# Nanobody design against a peptidoglycan binding-like domain

The target is a peptidoglycan binding-like domain-containing protein from Gammaproteobacteria.

Target sequence: MVSWPREDLPLSRSERIELQTLLSARQYDAGAPDGIIGANTRKAIRSAQQSFGWPADGYPTHELLENLRKPVGQ

Starting nanobody, numbered sequentially along the chain: QVQLVESGGGLVQAGGSLRLSCAASGFSSEISLMYWYRQAPGKEREWVAAIIIVGNQSEYADSVKGRFTISRDNAKNTVYLQMNSLKPEDTAVYYCYVLQGREYWGQGTQVTVSA

In silico complex, binder last:
């Protein structure tokens, strides 16, 4: 039986590519923006979450994507 | 010198359409991602739409889904926002934005939708 975490299902492929692109633009090494949430992307997610003061669980959520979309410091 | 220049704003009646352009110049490498933001009087800037160059993907805020379409002219390094079925609530200054090493903002173009 294959079981998938529900929170990994909400982001579309295009949203996963956007997430990886935003993480890289913020100087986290998210790997190639190919839509595949692998170990490099999850490590970059944890680093971004840690910088936000969030639990660093490495999950690619809509909340994370929305926060990454915000202007960085302006 | 890096520049983002918006154009195409104006005054339009509710239900009408406008097409905004954002022309990018001076970037040393290919732009990976471009956003449209808007800011209504007395409000914070809010994200409207994104075009992700890798895979030619588009994303939209819920408030504009089905009414706005973002597109790109590969030959001109220009991004467009086609705005249909405009509402008074869409009245704002519209900005294009690029995050590529650092943040880049255009000067903005005014869109006014009258009842």
């Amino acid at each position: 039986m294959v079981s998938w975490p529900r929170e990994d299902l909400p982001l579309s492929r295009s949203e996963r590519i956007e997430l990886q692109t935003l993480l890289s633009a913020r100087q986290y090494d998210a790997g190639a923006p190919d839509g595949i949430i692998g170990a490099n992307t999850r490590k970059a997610i944890r680093s971004a979450q840690q910088s936000f003061g969030w639990p660093a669980d490495g999950y690619p959520t809509h909340e994370l994507l929305e926060n990454l979309r915000k202007p960085v410091g302006q | 010198q890096v520049q983002l220049v918006e154009s195409g704003g104006g005054l339009v009646q509710a239900g009408g359409s406008l097409r905004l352009s954002c022309a990018a110049s001076g970037f040393s490498s290919e732009i990976s991602l471009m956003y449209w933001y808007r800011q209504a009087p007395g409000k914070e800037r809010e994200w409207v739409a994104a075009i992700i160059i890798v895979g030619n993907q588009s994303e939209y805020a819920d408030s504009v889904k089905g009414r706005f379409t973002i597109s790109r002219d590969n030959a001109k390094n220009t991004v467009y926002l086609q705005m249909n079925s405009l509402k008074p609530e869409d009245t704002a200054v519209y900005y294009c934005y690029v995050l590529q090493g650092r943040e880049y903002w255009g000067q903005g173009t005014q869109v006014t939708v009258s009842a």

All structures and outcomes below are computed predictions, plausible but untested by experiment.

## Round 1: L33V

Predicted affinity after L33V stands below that of the reference, the best design so far, which here is the starting nanobody. Binder L33, in CDR1, rests against the helical target residues T21 and L22. With valine, the model cannot place the binder reliably, perhaps because the shorter side chain falls short of this patch.

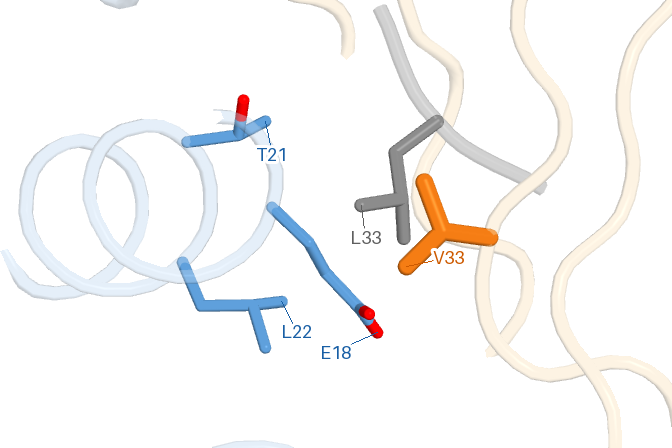
L33V beside target E18, T21 and L22, with the old side chain gray, the new one orange and the target's residues blue. In every panel, a dashed line is a polar contact in that particular model; some don't hold up in repeat predictions, and the text doesn't count them.

## Round 2: I31P and V54L

Under I31P and V54L, interaction with the target is expected to be essentially unaffected. Binder position 31 makes no lasting contact as either residue. In CDR2, V54 lies against target P33, which the larger leucine only grazes. Neither replacement is kept.

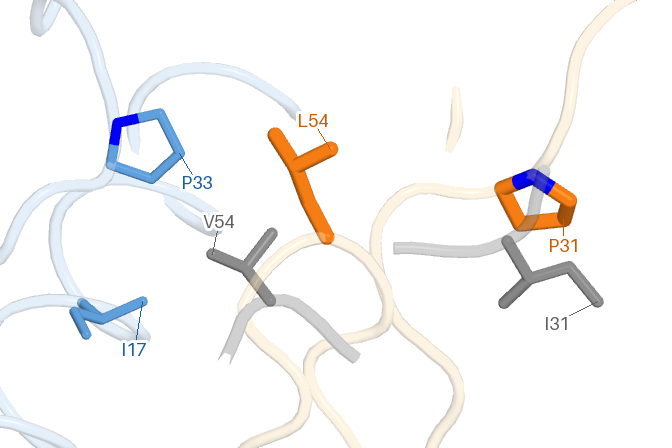
V54L and I31P, with target I17 and P33.

## Round 3: S32W and L33T

Following S32W and L33T, the target is predicted to be bound worse than by the reference. Binder S32 only brushes target T21, while L33 meets T21 and L22, and the variant has no dependable binding mode. Shortening position 33 could suffice to explain this, as round 1 suggests, so the effect of tryptophan remains unknown.

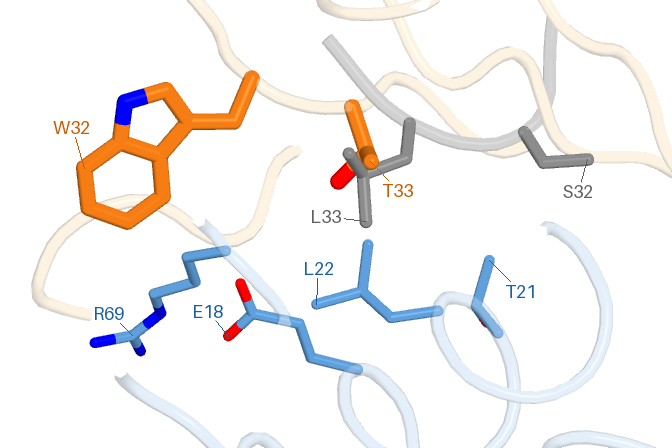
L33T and S32W, with target E18, T21, L22 and R69.

## Round 4: G55V and Q100T

With G55V and Q100T, the binder holds the target more firmly in the model. In CDR2, G55 has no lasting contact, whereas valine sits against target I17. Binder L33 also gains contact with target E18. Position 100, in CDR3, stays clear of the target as either residue. The new hydrophobic pairing with I17 is the likelier cause, although the replacements are not tested separately. Both enter the reference.

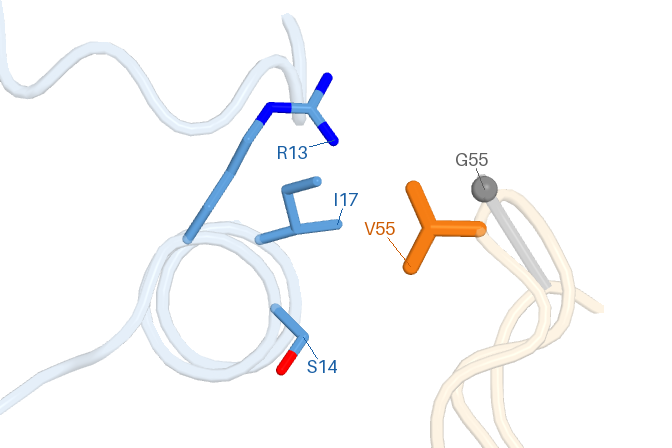
G55V, with target R13, S14 and I17.

## Round 5: Y35L

Carrying Y35L, the modelled complex appears far less stable than the reference. Binder Y35, in CDR1, hydrogen-bonds to target E18 and nestles against E18, L22 and R69. Leucine has neither the hydroxyl nor the flat ring, which may be why the variant's position on the target becomes uncertain.

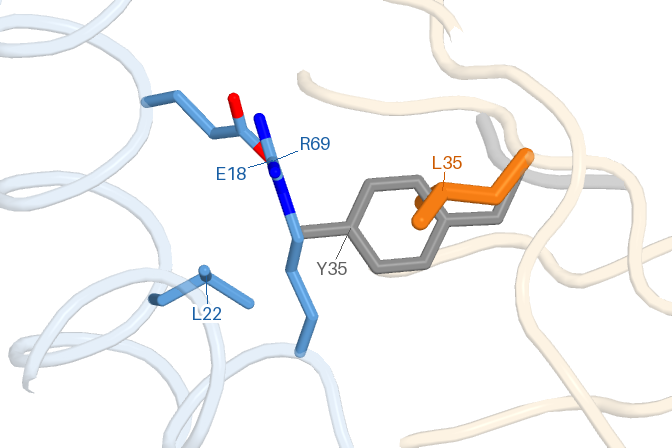
Y35L laid onto the earlier design's pose, with target E18, L22 and R69.

## Round 6: V55D

Computed affinity after V55D falls below that of the reference. Binder V55 covers target I17, but with aspartate no convincing arrangement emerges. A carboxylate is costly to strip of water and is probably a poor partner for this hydrophobic residue.

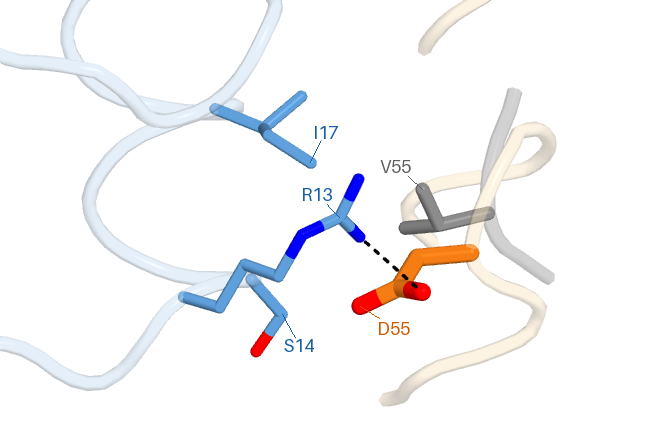
V55D, with target R13, S14 and I17.

## Round 7: V55I

Under V55I, predicted interaction with the target is about unchanged. Isoleucine preserves the contact with target I17 and also reaches S14, while binder E103 gains a hydrogen bond to the backbone of target G73. These additions bring no clear advantage, suggesting that either branched aliphatic residue serves. Valine stays.

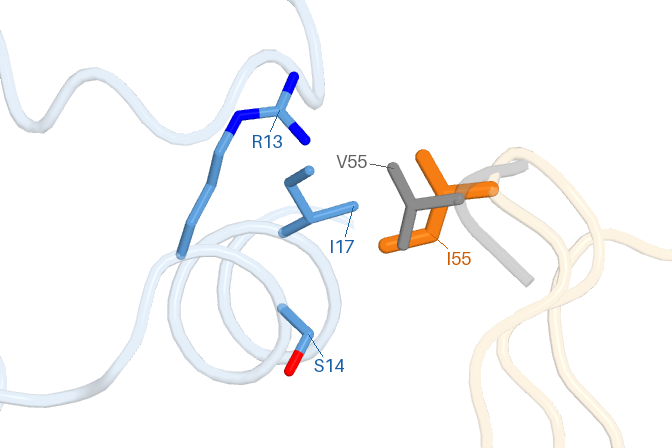
V55I, with target R13, S14 and I17.

## Round 8: I53A and V54I

Following I53A and V54I, the target is expected to be bound better than by the reference. In the current reference, binder V54 just skims target I17, whereas isoleucine settles against both I17 and P33. Position 53 has no persistent contact before or after, and binder L99 loses contact with target V72. Fuller hydrophobic packing at 54 is a plausible cause, but an indirect contribution from alanine cannot be excluded. Both replacements are carried forward.

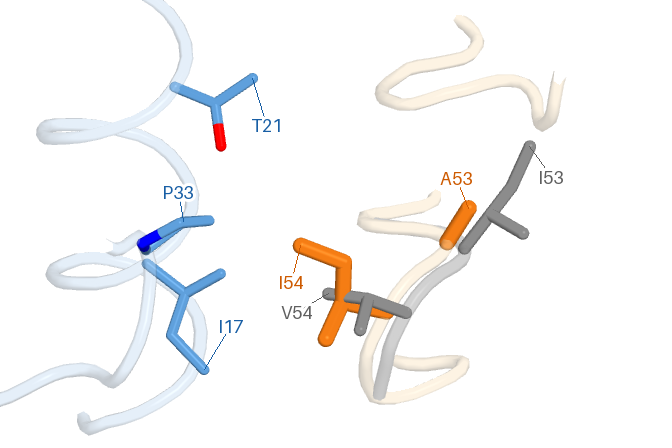
V54I and I53A, with target I17, T21 and P33.

## Round 9: L33A

With L33A, the binder is predicted to hold the target less firmly. Binder L33 now spans target E18, T21 and L22, and the alanine variant cannot be positioned with confidence. A lone methyl group presumably leaves much of that surface uncovered.

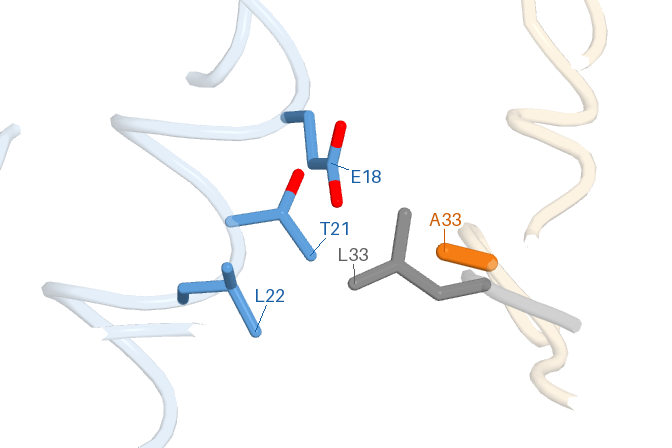
L33A, with target E18, T21 and L22.

## Round 10: E59Y and L99N

Carrying E59Y and L99N, the predicted complex looks much less stable than the reference. Binder E59, in CDR2, hydrogen-bonds to target S14 and lies against E15 despite their like charges. Binder L99, in CDR3, contacts target A25. The variant has no well-defined placement. Tyrosine removes the charge repulsion but may disrupt the hydrogen bond, and asparagine puts a polar group at a nonpolar contact. Either or both could be responsible.

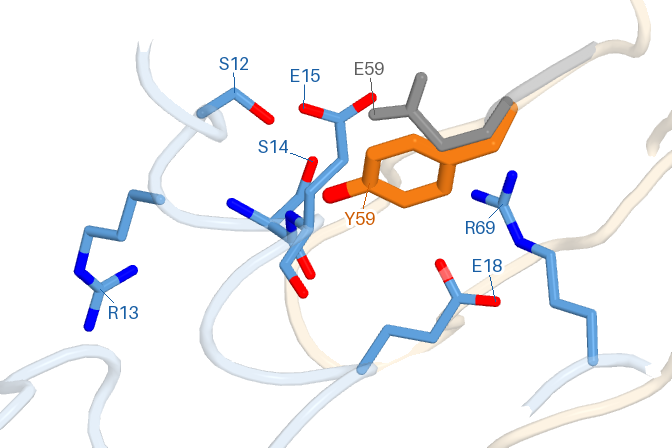
E59Y laid onto the earlier design's pose, with target S12, R13, S14, E15, E18 and R69.

## Round 11: Y35F and E103D

Modelled affinity after Y35F and E103D stands below that of the reference. Phenylalanine retains the ring of binder Y35 but lacks the hydroxyl that bonds to target E18. Aspartate shortens binder E103, which lies against target V72. The resulting pose is unreliable. The result is consistent with a role for the hydroxyl, but does not isolate it.

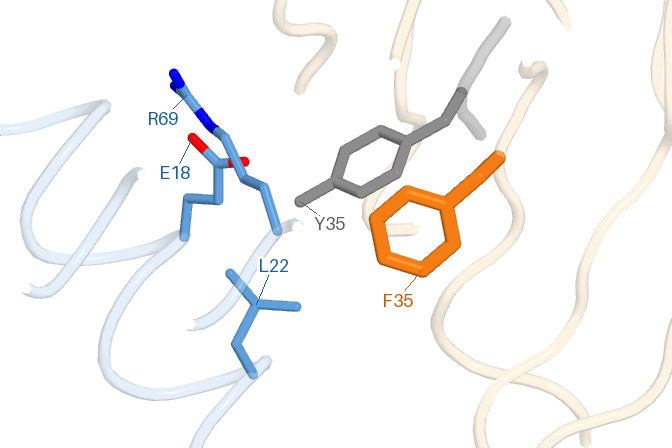
Y35F, with target E18, L22 and R69.

## Round 12: Y35K

Under Y35K, interaction with the target is predicted to be strongly disfavoured. Lysine could in principle pair with target E18, yet the model finds no trustworthy fit. A flexible cation probably cannot reproduce tyrosine's packing against target L22 and R69, and R69 may repel it.

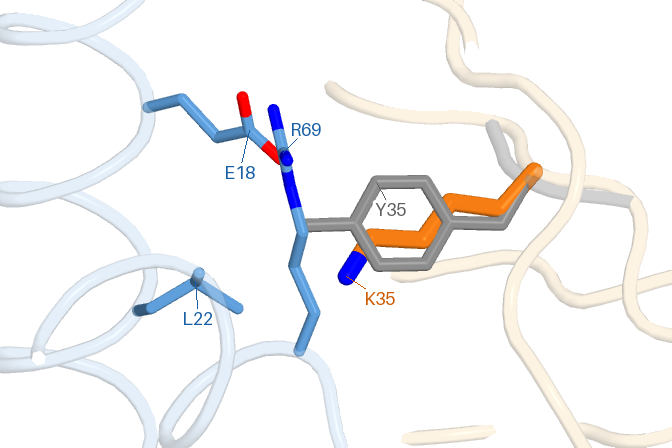
Y35K laid onto the earlier design's pose, with target E18, L22 and R69.

## Round 13: M34I

Following M34I, the target is bound better than by the reference, according to the model. Neither residue at this CDR1 position makes sustained contact with the target, and binder E103 loses contact with target V72. The contacts do not explain the gain, although isoleucine might steady the neighbouring L33 and Y35. M34I joins the reference.

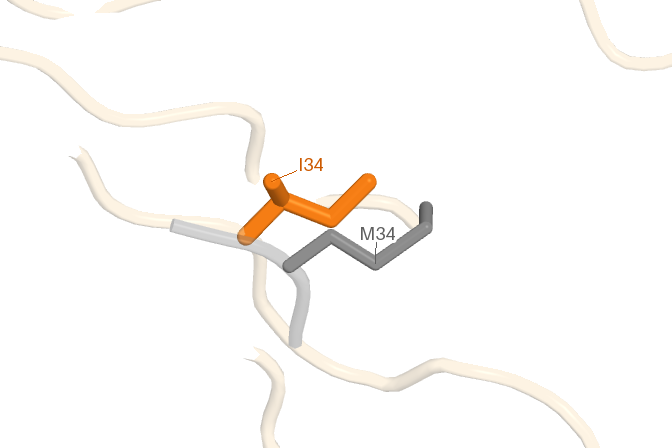
M34I, with no target residue close enough to be drawn.

## Round 14: V55F

With V55F, the binder is expected to grip the target less firmly. Binder V55 now touches target S14 and I17, while phenylalanine retains only I17. Binder I54 also loses target I17, and framework R45 loses target P71. In CDR3, L99 gains target R26 and V72, and G101 forms a backbone hydrogen bond with target A25. The bulky ring seems to shift the binder, at a cost these new contacts do not repay.

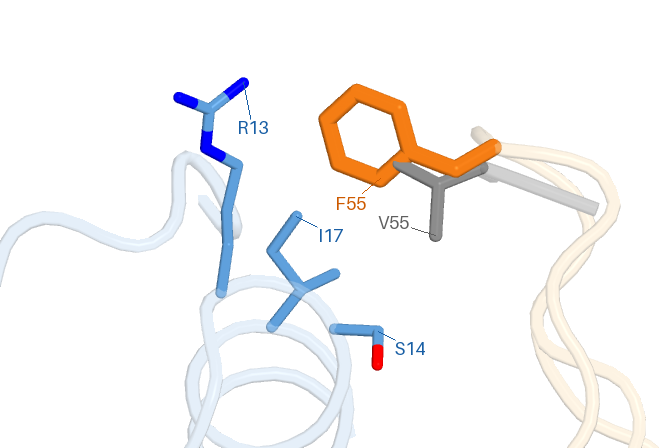
V55F, with target R13, S14 and I17.

## Round 15: L33I

Carrying L33I, the computed complex appears far less stable than the reference. Isoleucine keeps target E18 and T21 but loses L22. Binder Y35 and R45 also part from target R69 and P71, respectively, although binder E103 gains packing with target V72 and a hydrogen bond to its backbone. Since the two residues are isomers, shape probably matters here: leucine branches farther from the backbone and reaches L22.

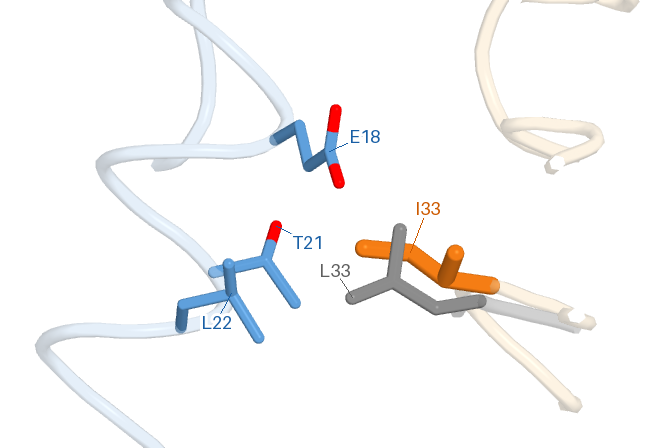
L33I, with target E18, T21 and L22.

## Round 16: S32L

Predicted affinity after S32L stands above that of the reference. Binder S32 makes only glancing contact with target T21, whereas leucine packs against it. The larger nonpolar side chain likely extends the patch formed by the adjacent L33. S32L is kept.

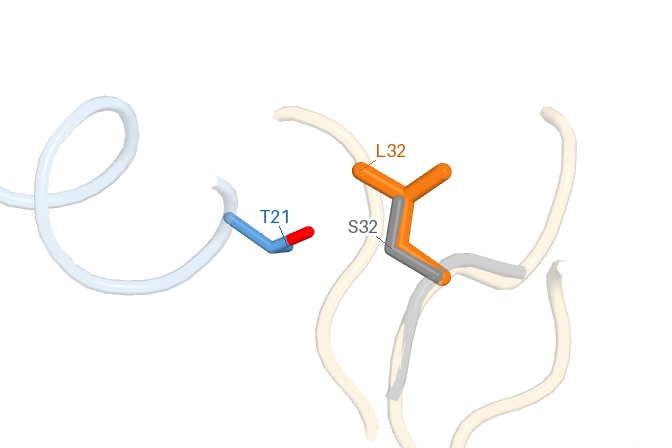
S32L, with target T21.

## The final design

The best design overall carries S32L, M34I, I53A, V54I, G55V and Q100T. It is predicted to bind far better than the starting nanobody, with a confidently modelled interface.

Final sequence: QVQLVESGGGLVQAGGSLRLSCAASGFSSEILLIYWYRQAPGKEREWVAAIIAIVNQSEYADSVKGRFTISRDNAKNTVYLQMNSLKPEDTAVYYCYVLTGREYWGQGTQVTVSA

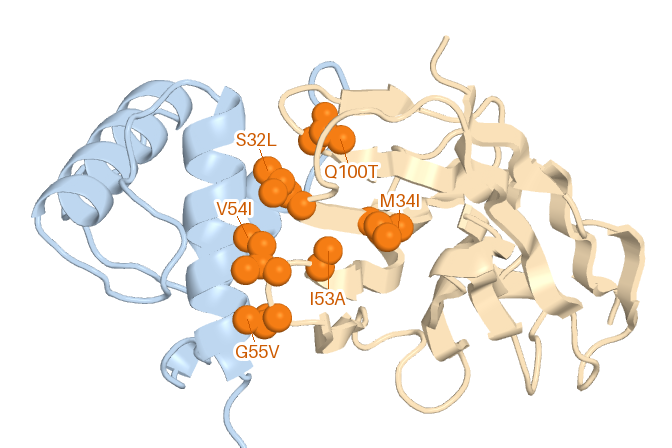
The whole final complex, with the target pale blue, the binder pale orange and the side chains that differ from the start as orange spheres.

## What the target wants from a binder

The predictions favour close coverage of the target's helical face from S14 to A25. At its centre, binder position 33 calls for leucine, spanning target E18, T21 and L22. Position 35 calls for tyrosine, bonding to target E18 and packing against L22 and R69.

Around this core, the model prefers medium-sized aliphatic side chains: leucine at 32 against target T21, valine or isoleucine at 55 against I17, and probably isoleucine at 54 against I17 and P33. Isoleucine at 34 is also favoured, without direct contact.

The binder's E59 hydrogen bond to target S14 and L99 contact with A25 seem worth preserving, although they are only tested together. The final model also includes contacts that no round varies. Binder I52 and Q57 meet target E18 and S14, respectively. Framework Y37, R45, W47 and W105 engage target R69 or P71, and framework D62 forms a salt bridge with target R6.

The predictions argue against shorter or β-branched residues at binder position 33, against giving up tyrosine at 35, and against aspartate or a bulky aromatic ring at 55.